Scientist: What is the starting design, and how does it sit on LptA, the periplasmic lipopolysaccharide transport protein from Chromatiales?

The target sequence is: MTIKARLPKYFHILPVLVLMPLGATAQVTDLDLRLPWDIDAESTSFDGKTSMIIFTGLRLSQGRIGIEADEGRATNTEGEDGSWQFTGNVVIDIENGHIECDSADLVFVKYELRKATVTGSPATFELKRPGSDEVTRAEAGKFFYDIDAGIIEFSEQATINEGDNQISSNYLVYNITEQRINADASGTEDGRVRITYTPTSGEIADIKGAADSERPEAKDDNP

The 64-residue minibinder starts as: SDIPLTIEKIGDNKYEIDILATEPKDTATIELGDLTIILKSEDSIQILTFDNDKPVIFKIPKKQ

Predicted structure:
């Protein structure tokens, strides 16, 4: 059987598996993990009844995806789909993002990350959009990333920074594709959405003397 | 009804916008790049935007 279309990928994986310093390399192979991952761990154990693999001192990588954690747990699936749980000093690098947190749950479908649930004190997120040098930085107690939808939900004291602008609320939804943030202060006791705005022109908008007690009037009727 | 907001100049070329949306139906939508804030309630839509770095608020009733 000739697997020419997959040769480069399998060749790179095979040398890594041979050179692994893991004392449980046969157990990893026996669990039939077919994901094209490079796994480096200080220790590996498994529960044969649940088919769960437990790693300590974990570094996990595939292409541009890298994950480090004090502990990782993986479900045993037929290689395409799986759930990973990471705890302790978690660092996740993906193509356009960087996450630092206390705990993360990642869902893979067909070898690709689809969903991430992240918690921290706070958890931090950095996003760099394609074709832009600007980095969006966010922090919150919890966030949920739906990669297919291009949406990140932030909760538990969320703050998003981009350039000199900042948006904070107890709940924010960031739509990466549309570059739009929805803020909802309902269900919180203080009910605040706070925005710090720095105009790009360098010219100062003239709202002197009106900041605390006045706001600009609406300037149009409906056409 | 209107959603309470304040705009405060907090530095040279820097503003703080505080939105006190305490009703469950009140939402804010913020568009990045050219900052535009859309405040929605049951009765109206308020749009805060900037024209030559001057804040401008439009209020659009939802029903006639």
């Amino acid at each position: 059987m000739t697997i020419k279309a997959r040769l480069p990928k399998y060749f790179h994986i095979l040398p890594v598996l041979v050179l692994m310093p893991l004392g449980a390399t046969a157990q990893v192979t026996d669990l039939d993990l077919r994901l094209p991952w490079d796994i480096d761990a200080e220790s590996t154990s498994f529960d044969g009844k649940t088919s769960m693999i437990i790693f300590t001192g974990l570094r996990l990588s595939q292409g541009r995806i890298g994950i480090e954690a004090d502990e990782g747990r993986a479900t045993n699936t037929e290689g395409e789909d799986g759930s990973w749980q990471f705890t302790g000093n978690v660092v996740i690098d993906i193509e356009n993002g960087h996450i630092e947190c206390d705990s993360a749950d990642l869902v893979f479908v067909k070898y690709e990350l689809r969903k991430a649930t992240v918690t921290g004190s706070p958890a931090t997120f950095e996003l760099k959009r394609p074709g832009s040098d600007e980095v969006t930085r966010a922090e919150a107690g919890k966030f949920f990333y739906d990669i297919d939808a291009g949406i990140i939900e932030f909760s538990e004291q969320a703050t998003i920074n981009e350039g000199d602008n900042q948006i904070s609320s107890n709940y924010l939804v960031y739509n990466i594709t549309e570059q739009r943030i929805n803020a909802d202060a309902s269900g919180t006791e203080d009910g605040r959405v706070r925005i710090t705005y720095t105009p790009t022109s360098g010219e100062i908008a003239d709202i002197k003397g009106a900041a605390d007690s006045e706001r600009p009037e609406a300037k149009d009727d409906n056409p | 009804s209107d959603i309470p907001l304040t705009i405060e100049k907090i530095g040279d070329n820097k503003y703080e916008i505080d939105i006190l949306a305490t009703e469950p139906k009140d939402t804010a939508t913020i568009e990045l790049g050219d900052l535009t804030i859309i405040l929605k309630s049951e009765d109206s839509i308020q749009i805060l935007t900037f024209d030559n770095d001057k804040p401008v608020i439009f209020k659009i009733p939802k029903k006639q």

Colleague: The structures and binding outcomes here are all computed, not measured. The binder's second strand pairs backbone to backbone with target Gly191 through Tyr197, while its third strand and the following loop pair with target Gln179 through Ala183.

Scientist: With that as the reference, what does changing binder glutamate 31 to aspartate do?

Colleague: Predicted binding is essentially unchanged. The third-strand glutamate rests against target Arg180, and the shorter aspartate forms a salt bridge with it. The pose shifts and binder Leu32 settles against target Gln179, but with no net benefit, so glutamate stays.

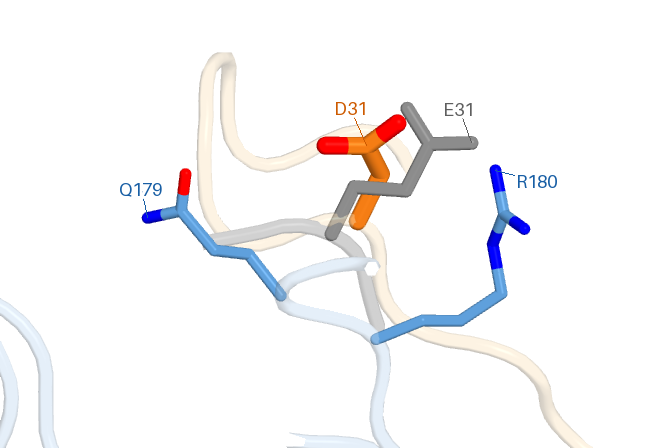
Glutamate 31 to aspartate near target Gln179 and Arg180, with the old side chain gray, the new one orange and target residues blue. These views use one predicted model apiece and draw its polar contacts as dashes; a bond that most other predictions lack is treated as absent in the text.

Scientist: What about aspartate 53 to tyrosine?

Colleague: That substitution is computed to be unfavorable. The loop aspartate lies against target Pro199 and hydrogen-bonds to Ser201. With tyrosine the binder cannot be placed reliably, so crowding by the ring is only a possible explanation.

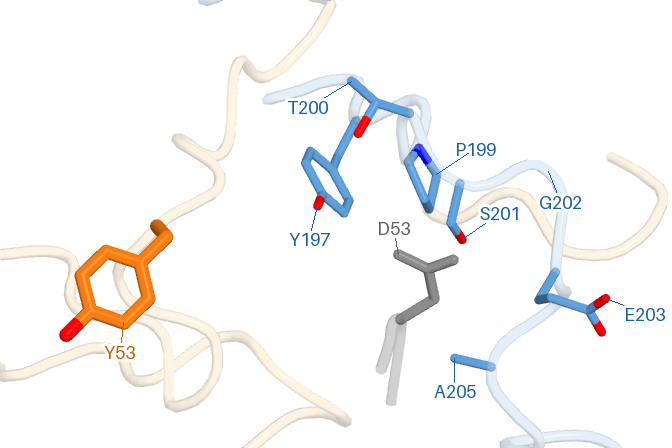
Aspartate 53 to tyrosine, overlaid on the earlier pose near target Pro199, Thr200 and Ser201.

Scientist: And phenylalanine 58 to histidine?

Colleague: Predicted binding is greatly improved, and this becomes the reference. The sixth-strand phenylalanine only grazes target Lys219, and histidine has no lasting contact. The binder repositions, bringing its Leu32 against target Gln179 and its Phe50 against target Pro199, while its Glu31 leaves target Arg180. The benefit may be indirect, since contacts at position 58 do not explain it.

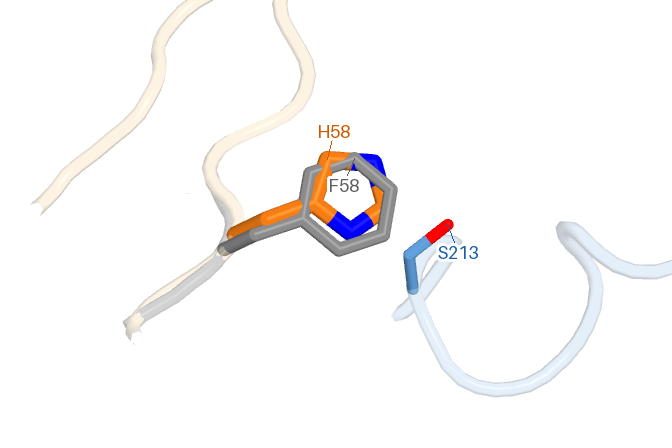
Phenylalanine 58 to histidine near target Ser213, with the old binder overlaid on the new pose.

Scientist: With His58 in place, how does asparagine 13 to glutamate fare?

Colleague: It is predicted to weaken binding. The loop asparagine rests on target Pro199 and hydrogen-bonds to its backbone. Glutamate loses those contacts and, in a shifted pose, sits near target Glu203. Trading a hydrogen-bond donor for a repelling charge probably accounts for the cost.

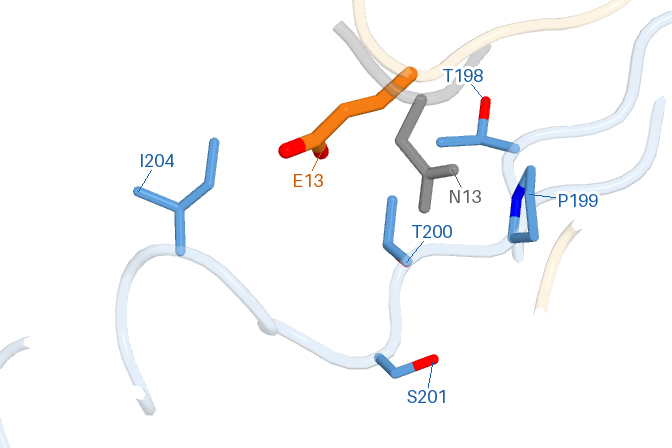
Asparagine 13 to glutamate beside target Thr198, Pro199 and Thr200.

Scientist: What happens on changing proline 24 to tyrosine?

Colleague: Predicted binding is sharply reduced. This loop proline brushes target Asp184 through Gly187, whereas tyrosine finds no stable partner. The pose moves, and binder Leu32 loses both its backbone hydrogen bond and its packing with target Gln179. Proline's rigidity may hold the loop in a shape that keeps the neighboring strands aligned.

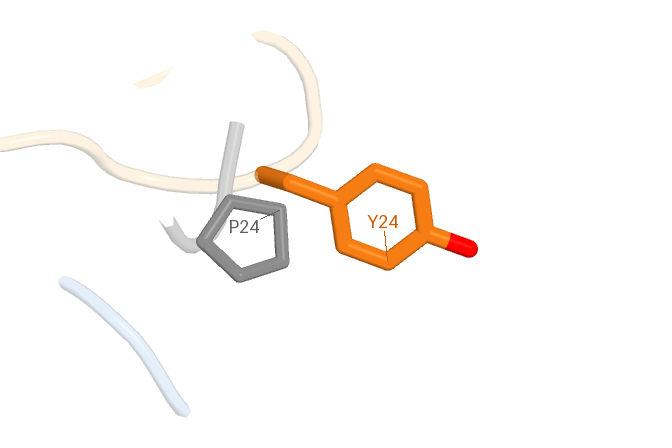
Proline 24 to tyrosine, with the old binder overlaid on the new pose and no target residue close enough to draw.

Scientist: And glycine 33 to alanine?

Colleague: This step is computed to be unfavorable. The loop glycine lightly touches target Tyr197, while alanine grazes Gln179 instead. Binder Glu31 regains target Arg180, but binder Ile30 loses target Ile167. The turn may need glycine's backbone freedom to seat its neighbors.

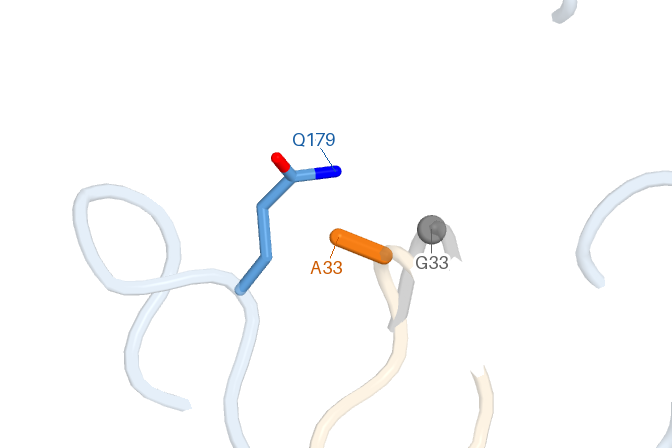
Glycine 33 to alanine beside target Gln179.

Scientist: What does aspartate 53 to glycine do?

Colleague: It is predicted to strengthen binding, so Gly53 joins His58 in the reference. Aspartate leans on target Pro199, while glycine only skims Pro199 and Gly202, so added contact is not the explanation. Given the tyrosine result, this loop may prefer a small, flexible residue where it passes the target.

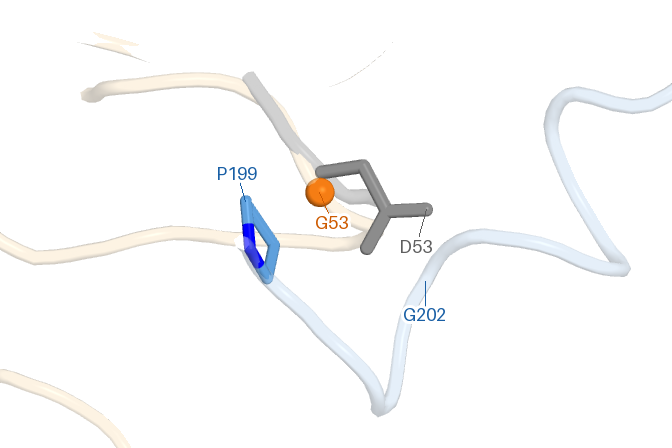
Aspartate 53 to glycine near target Pro199 and Gly202, with the old binder overlaid on the new pose.

Scientist: How about its neighbor, asparagine 52 to aspartate?

Colleague: Predicted binding stays about level, and the reference holds. The loop asparagine sits against target Ala205, and aspartate keeps no regular contact, suggesting that this packing contributes little.

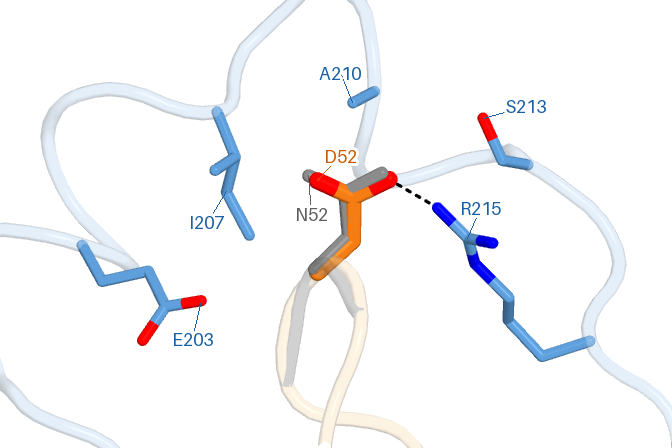
Asparagine 52 to aspartate near target Glu203, Ile207 and Arg215, with the old binder overlaid on the new pose.

Scientist: What comes of isoleucine 37 to glutamate?

Colleague: It is computed to be strongly unfavorable. From the fourth strand, isoleucine makes a hydrophobic contact with target Ile195. The glutamate variant has no dependable pose, plausibly because a carboxylate would have to shed its water against a nonpolar side chain that offers nothing in return.

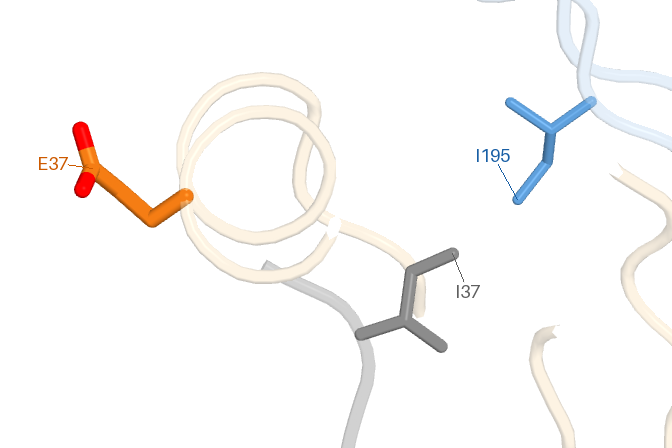
Isoleucine 37 to glutamate, overlaid on the earlier pose beside target Ile195.

Scientist: And leucine 32 to arginine?

Colleague: Predicted binding is reduced. The loop leucine nestles among target Tyr174, Gln179 and Ile181. As the pose shifts, arginine keeps the backbone pairing and packing with Gln179, adds a hydrogen bond to it and forms a salt bridge with target Glu162. However, it loses Tyr174 and Ile181 and approaches the target's positive Arg129. The new polar contacts apparently do not make up for the lost packing and the repulsion.

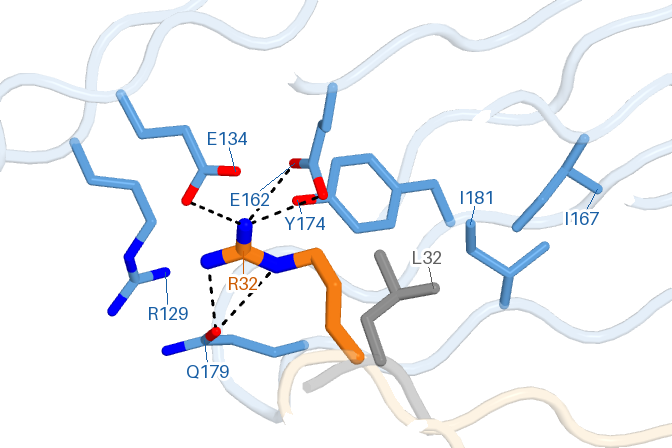
Leucine 32 to arginine among target Arg129, Glu162, Tyr174, Gln179 and Ile181.

Scientist: What is the effect of threonine 27 to serine?

Colleague: The substitution is computed to be neutral and is not kept. The third-strand threonine rests on target Asp184, which serine only just reaches. Threonine's extra methyl group seems dispensable.

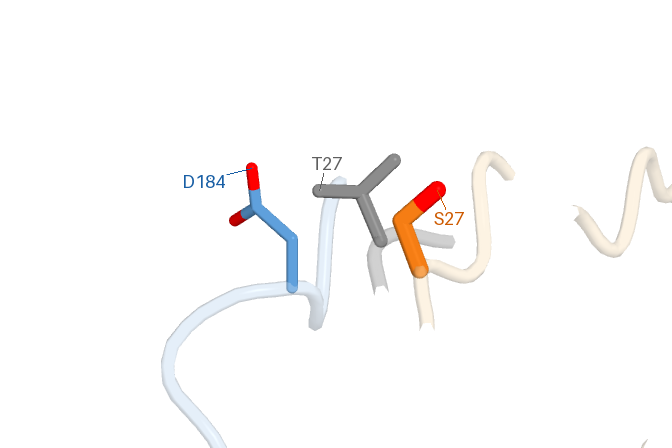
Threonine 27 to serine beside target Asp184.

Scientist: On the same strand, what about isoleucine 30 to glutamate?

Colleague: That is predicted to weaken binding greatly. Isoleucine fits among target Ile167, Ile181 and Ile195 while its backbone pairs with Ile181. No trustworthy placement emerges for the variant. As at position 37, the likely problem is burying a charge against a hydrophobic surface.

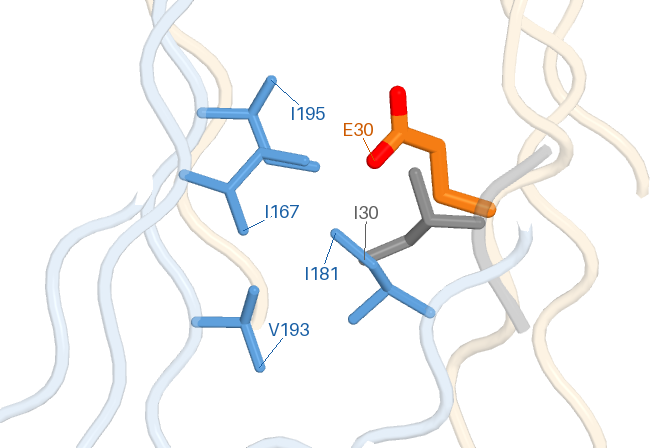
Isoleucine 30 to glutamate, overlaid on the earlier pose among target Ile167, Ile181, Val193 and Ile195.

Scientist: How does alanine 21 to leucine fare?

Colleague: It is computed to be favorable, and Leu21 enters the reference. The second-strand alanine offers only a backbone hydrogen bond to target Gly191. Leucine preserves that bond and also lies against target Ala183, Asp184, Ala185 and Gly191. The larger nonpolar side chain probably fills space that alanine leaves open.

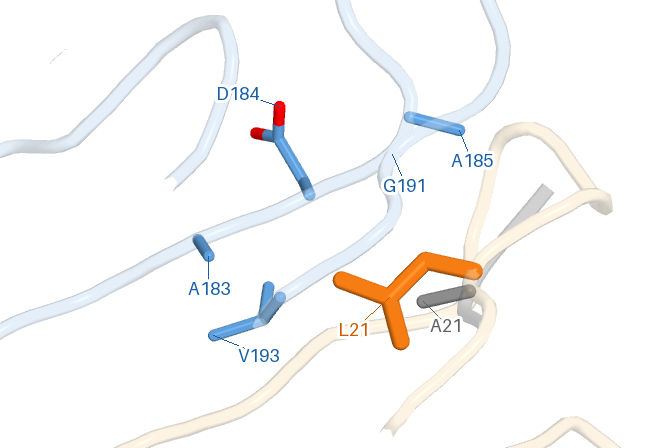
Alanine 21 to leucine near target Ala183, Asp184, Ala185 and Gly191, with the old binder overlaid on the new pose.

Scientist: From there, what does histidine 58 to tyrosine do?

Colleague: Predicted binding is about the same, so histidine remains. Neither residue engages the target consistently. Because tyrosine is tolerated, ring size alone is unlikely to explain why phenylalanine fares worse in the starting design.

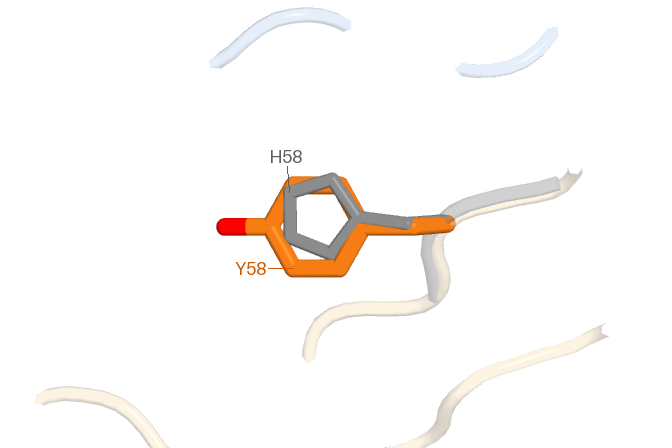
Histidine 58 to tyrosine, with the old binder overlaid on the new pose and no target residue near enough to show.

Scientist: And lysine 59 to methionine?

Colleague: This step makes no appreciable difference to predicted binding. The sixth-strand lysine has only a glancing contact with target Glu214, and methionine has no persistent one. Any attraction between those charges appears minor, and lysine stays.

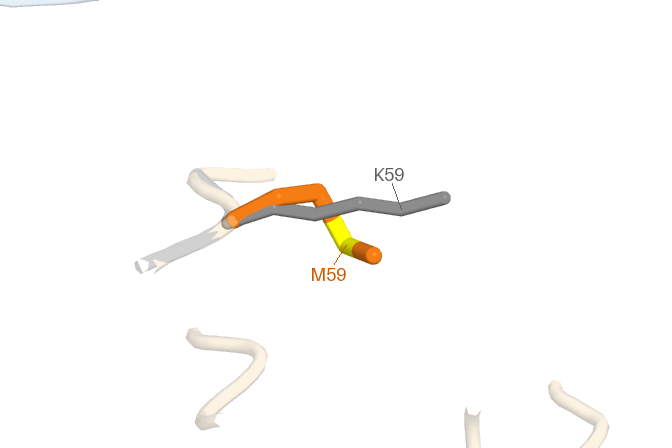
Lysine 59 to methionine, with the old binder overlaid on the new pose and no target residue within drawing range.

Scientist: What about histidine 58 to lysine?

Colleague: It is computed to be neutral, leaving the reference as it is. Like histidine, lysine has no settled partner on the target, so the position does not seem to require a ring.

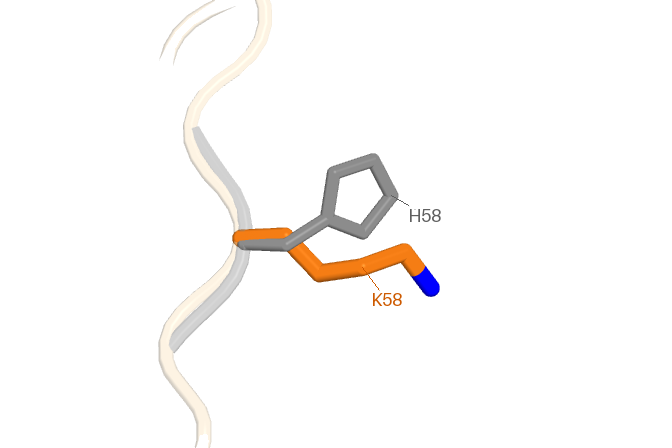
Histidine 58 to lysine, with the old binder overlaid on the new pose and no target residue close enough to show.

Scientist: What happens with leucine 35 to isoleucine?

Colleague: Predicted binding is effectively unchanged, and leucine is retained. Either loop residue lies against target Tyr197 and hydrogen-bonds to it through the binder backbone, so similar hydrophobic shapes seem to serve. Binder Ile30 loses target Ile167 here too, which cautions against blaming that loss alone for the result at position 33.

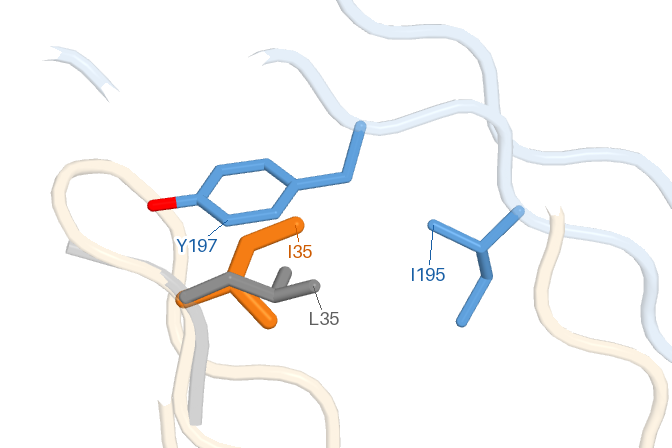
Leucine 35 to isoleucine near target Ile195 and Tyr197, with the old binder overlaid on the new pose.

Scientist: And lysine 59 to glutamate?

Colleague: The charge reversal leaves predicted binding much as it is and is not carried forward. Lysine's faint contact with target Glu214 disappears, and nothing stable replaces it. Together with methionine, this suggests that charge matters little here.

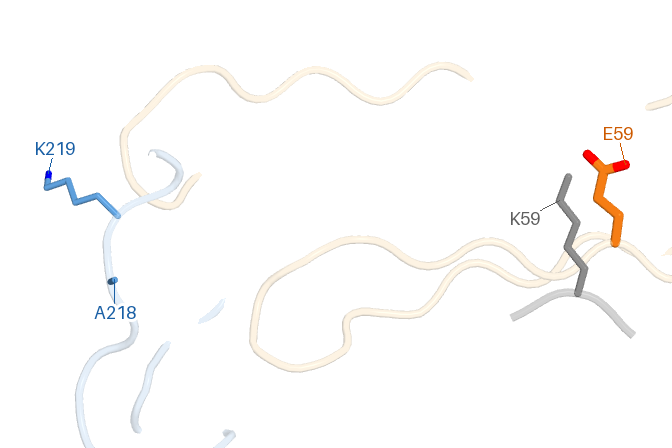
Lysine 59 to glutamate near target Ala218 and Lys219.

Scientist: Which design ranks best overall?

Colleague: The one combining phenylalanine 58 to histidine, aspartate 53 to glycine and alanine 21 to leucine. Its predicted binding is greatly improved over the start, and its interface is modelled with confidence.

Its sequence is: SDIPLTIEKIGDNKYEIDILLTEPKDTATIELGDLTIILKSEDSIQILTFDNGKPVIHKIPKKQ

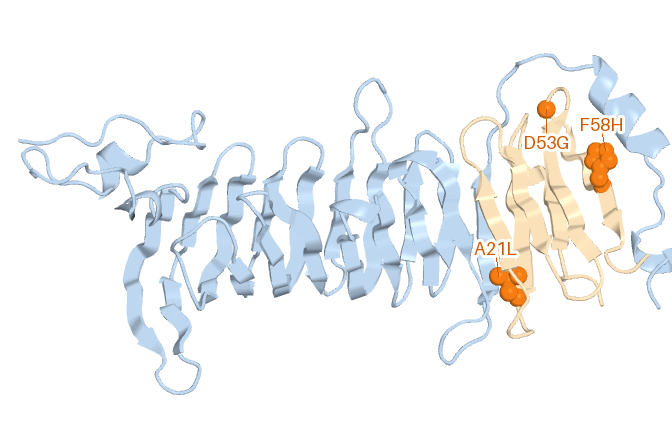
The whole final complex, with the target pale blue, the binder pale orange and the changed residues Leu21, Gly53 and His58 as orange spheres.

Scientist: So what does this target want from a binder?

Colleague: The predictions favor backbone pairing along both target segments, through binder positions 15, 17, 19 and 21 and positions 28, 30 and 32, supported by hydrophobic side chains. Binder Ile30 and Ile37 cover the target's isoleucine patch, Leu32 meets target Tyr174 and Ile181, and leucine or isoleucine at 35 meets target Tyr197. At 21, leucine is preferred to alanine.

Among polar contacts, they favor keeping binder Asn13 bonded to the backbone of target Pro199. Binder Asp18 also forms salt bridges with target Arg192 and Arg194, though no substitution tests them. In the binder's loops, proline at 24 and glycine at 33 and 53 are preferred. Position 58 accepts histidine, tyrosine or lysine, and positions 27, 31, 52 and 59 tolerate the changes tried.

The predictions argue against charges at binder positions 30, 32 and 37, glutamate at 13 near target Glu203, tyrosine at 24 or 53, and phenylalanine at 58.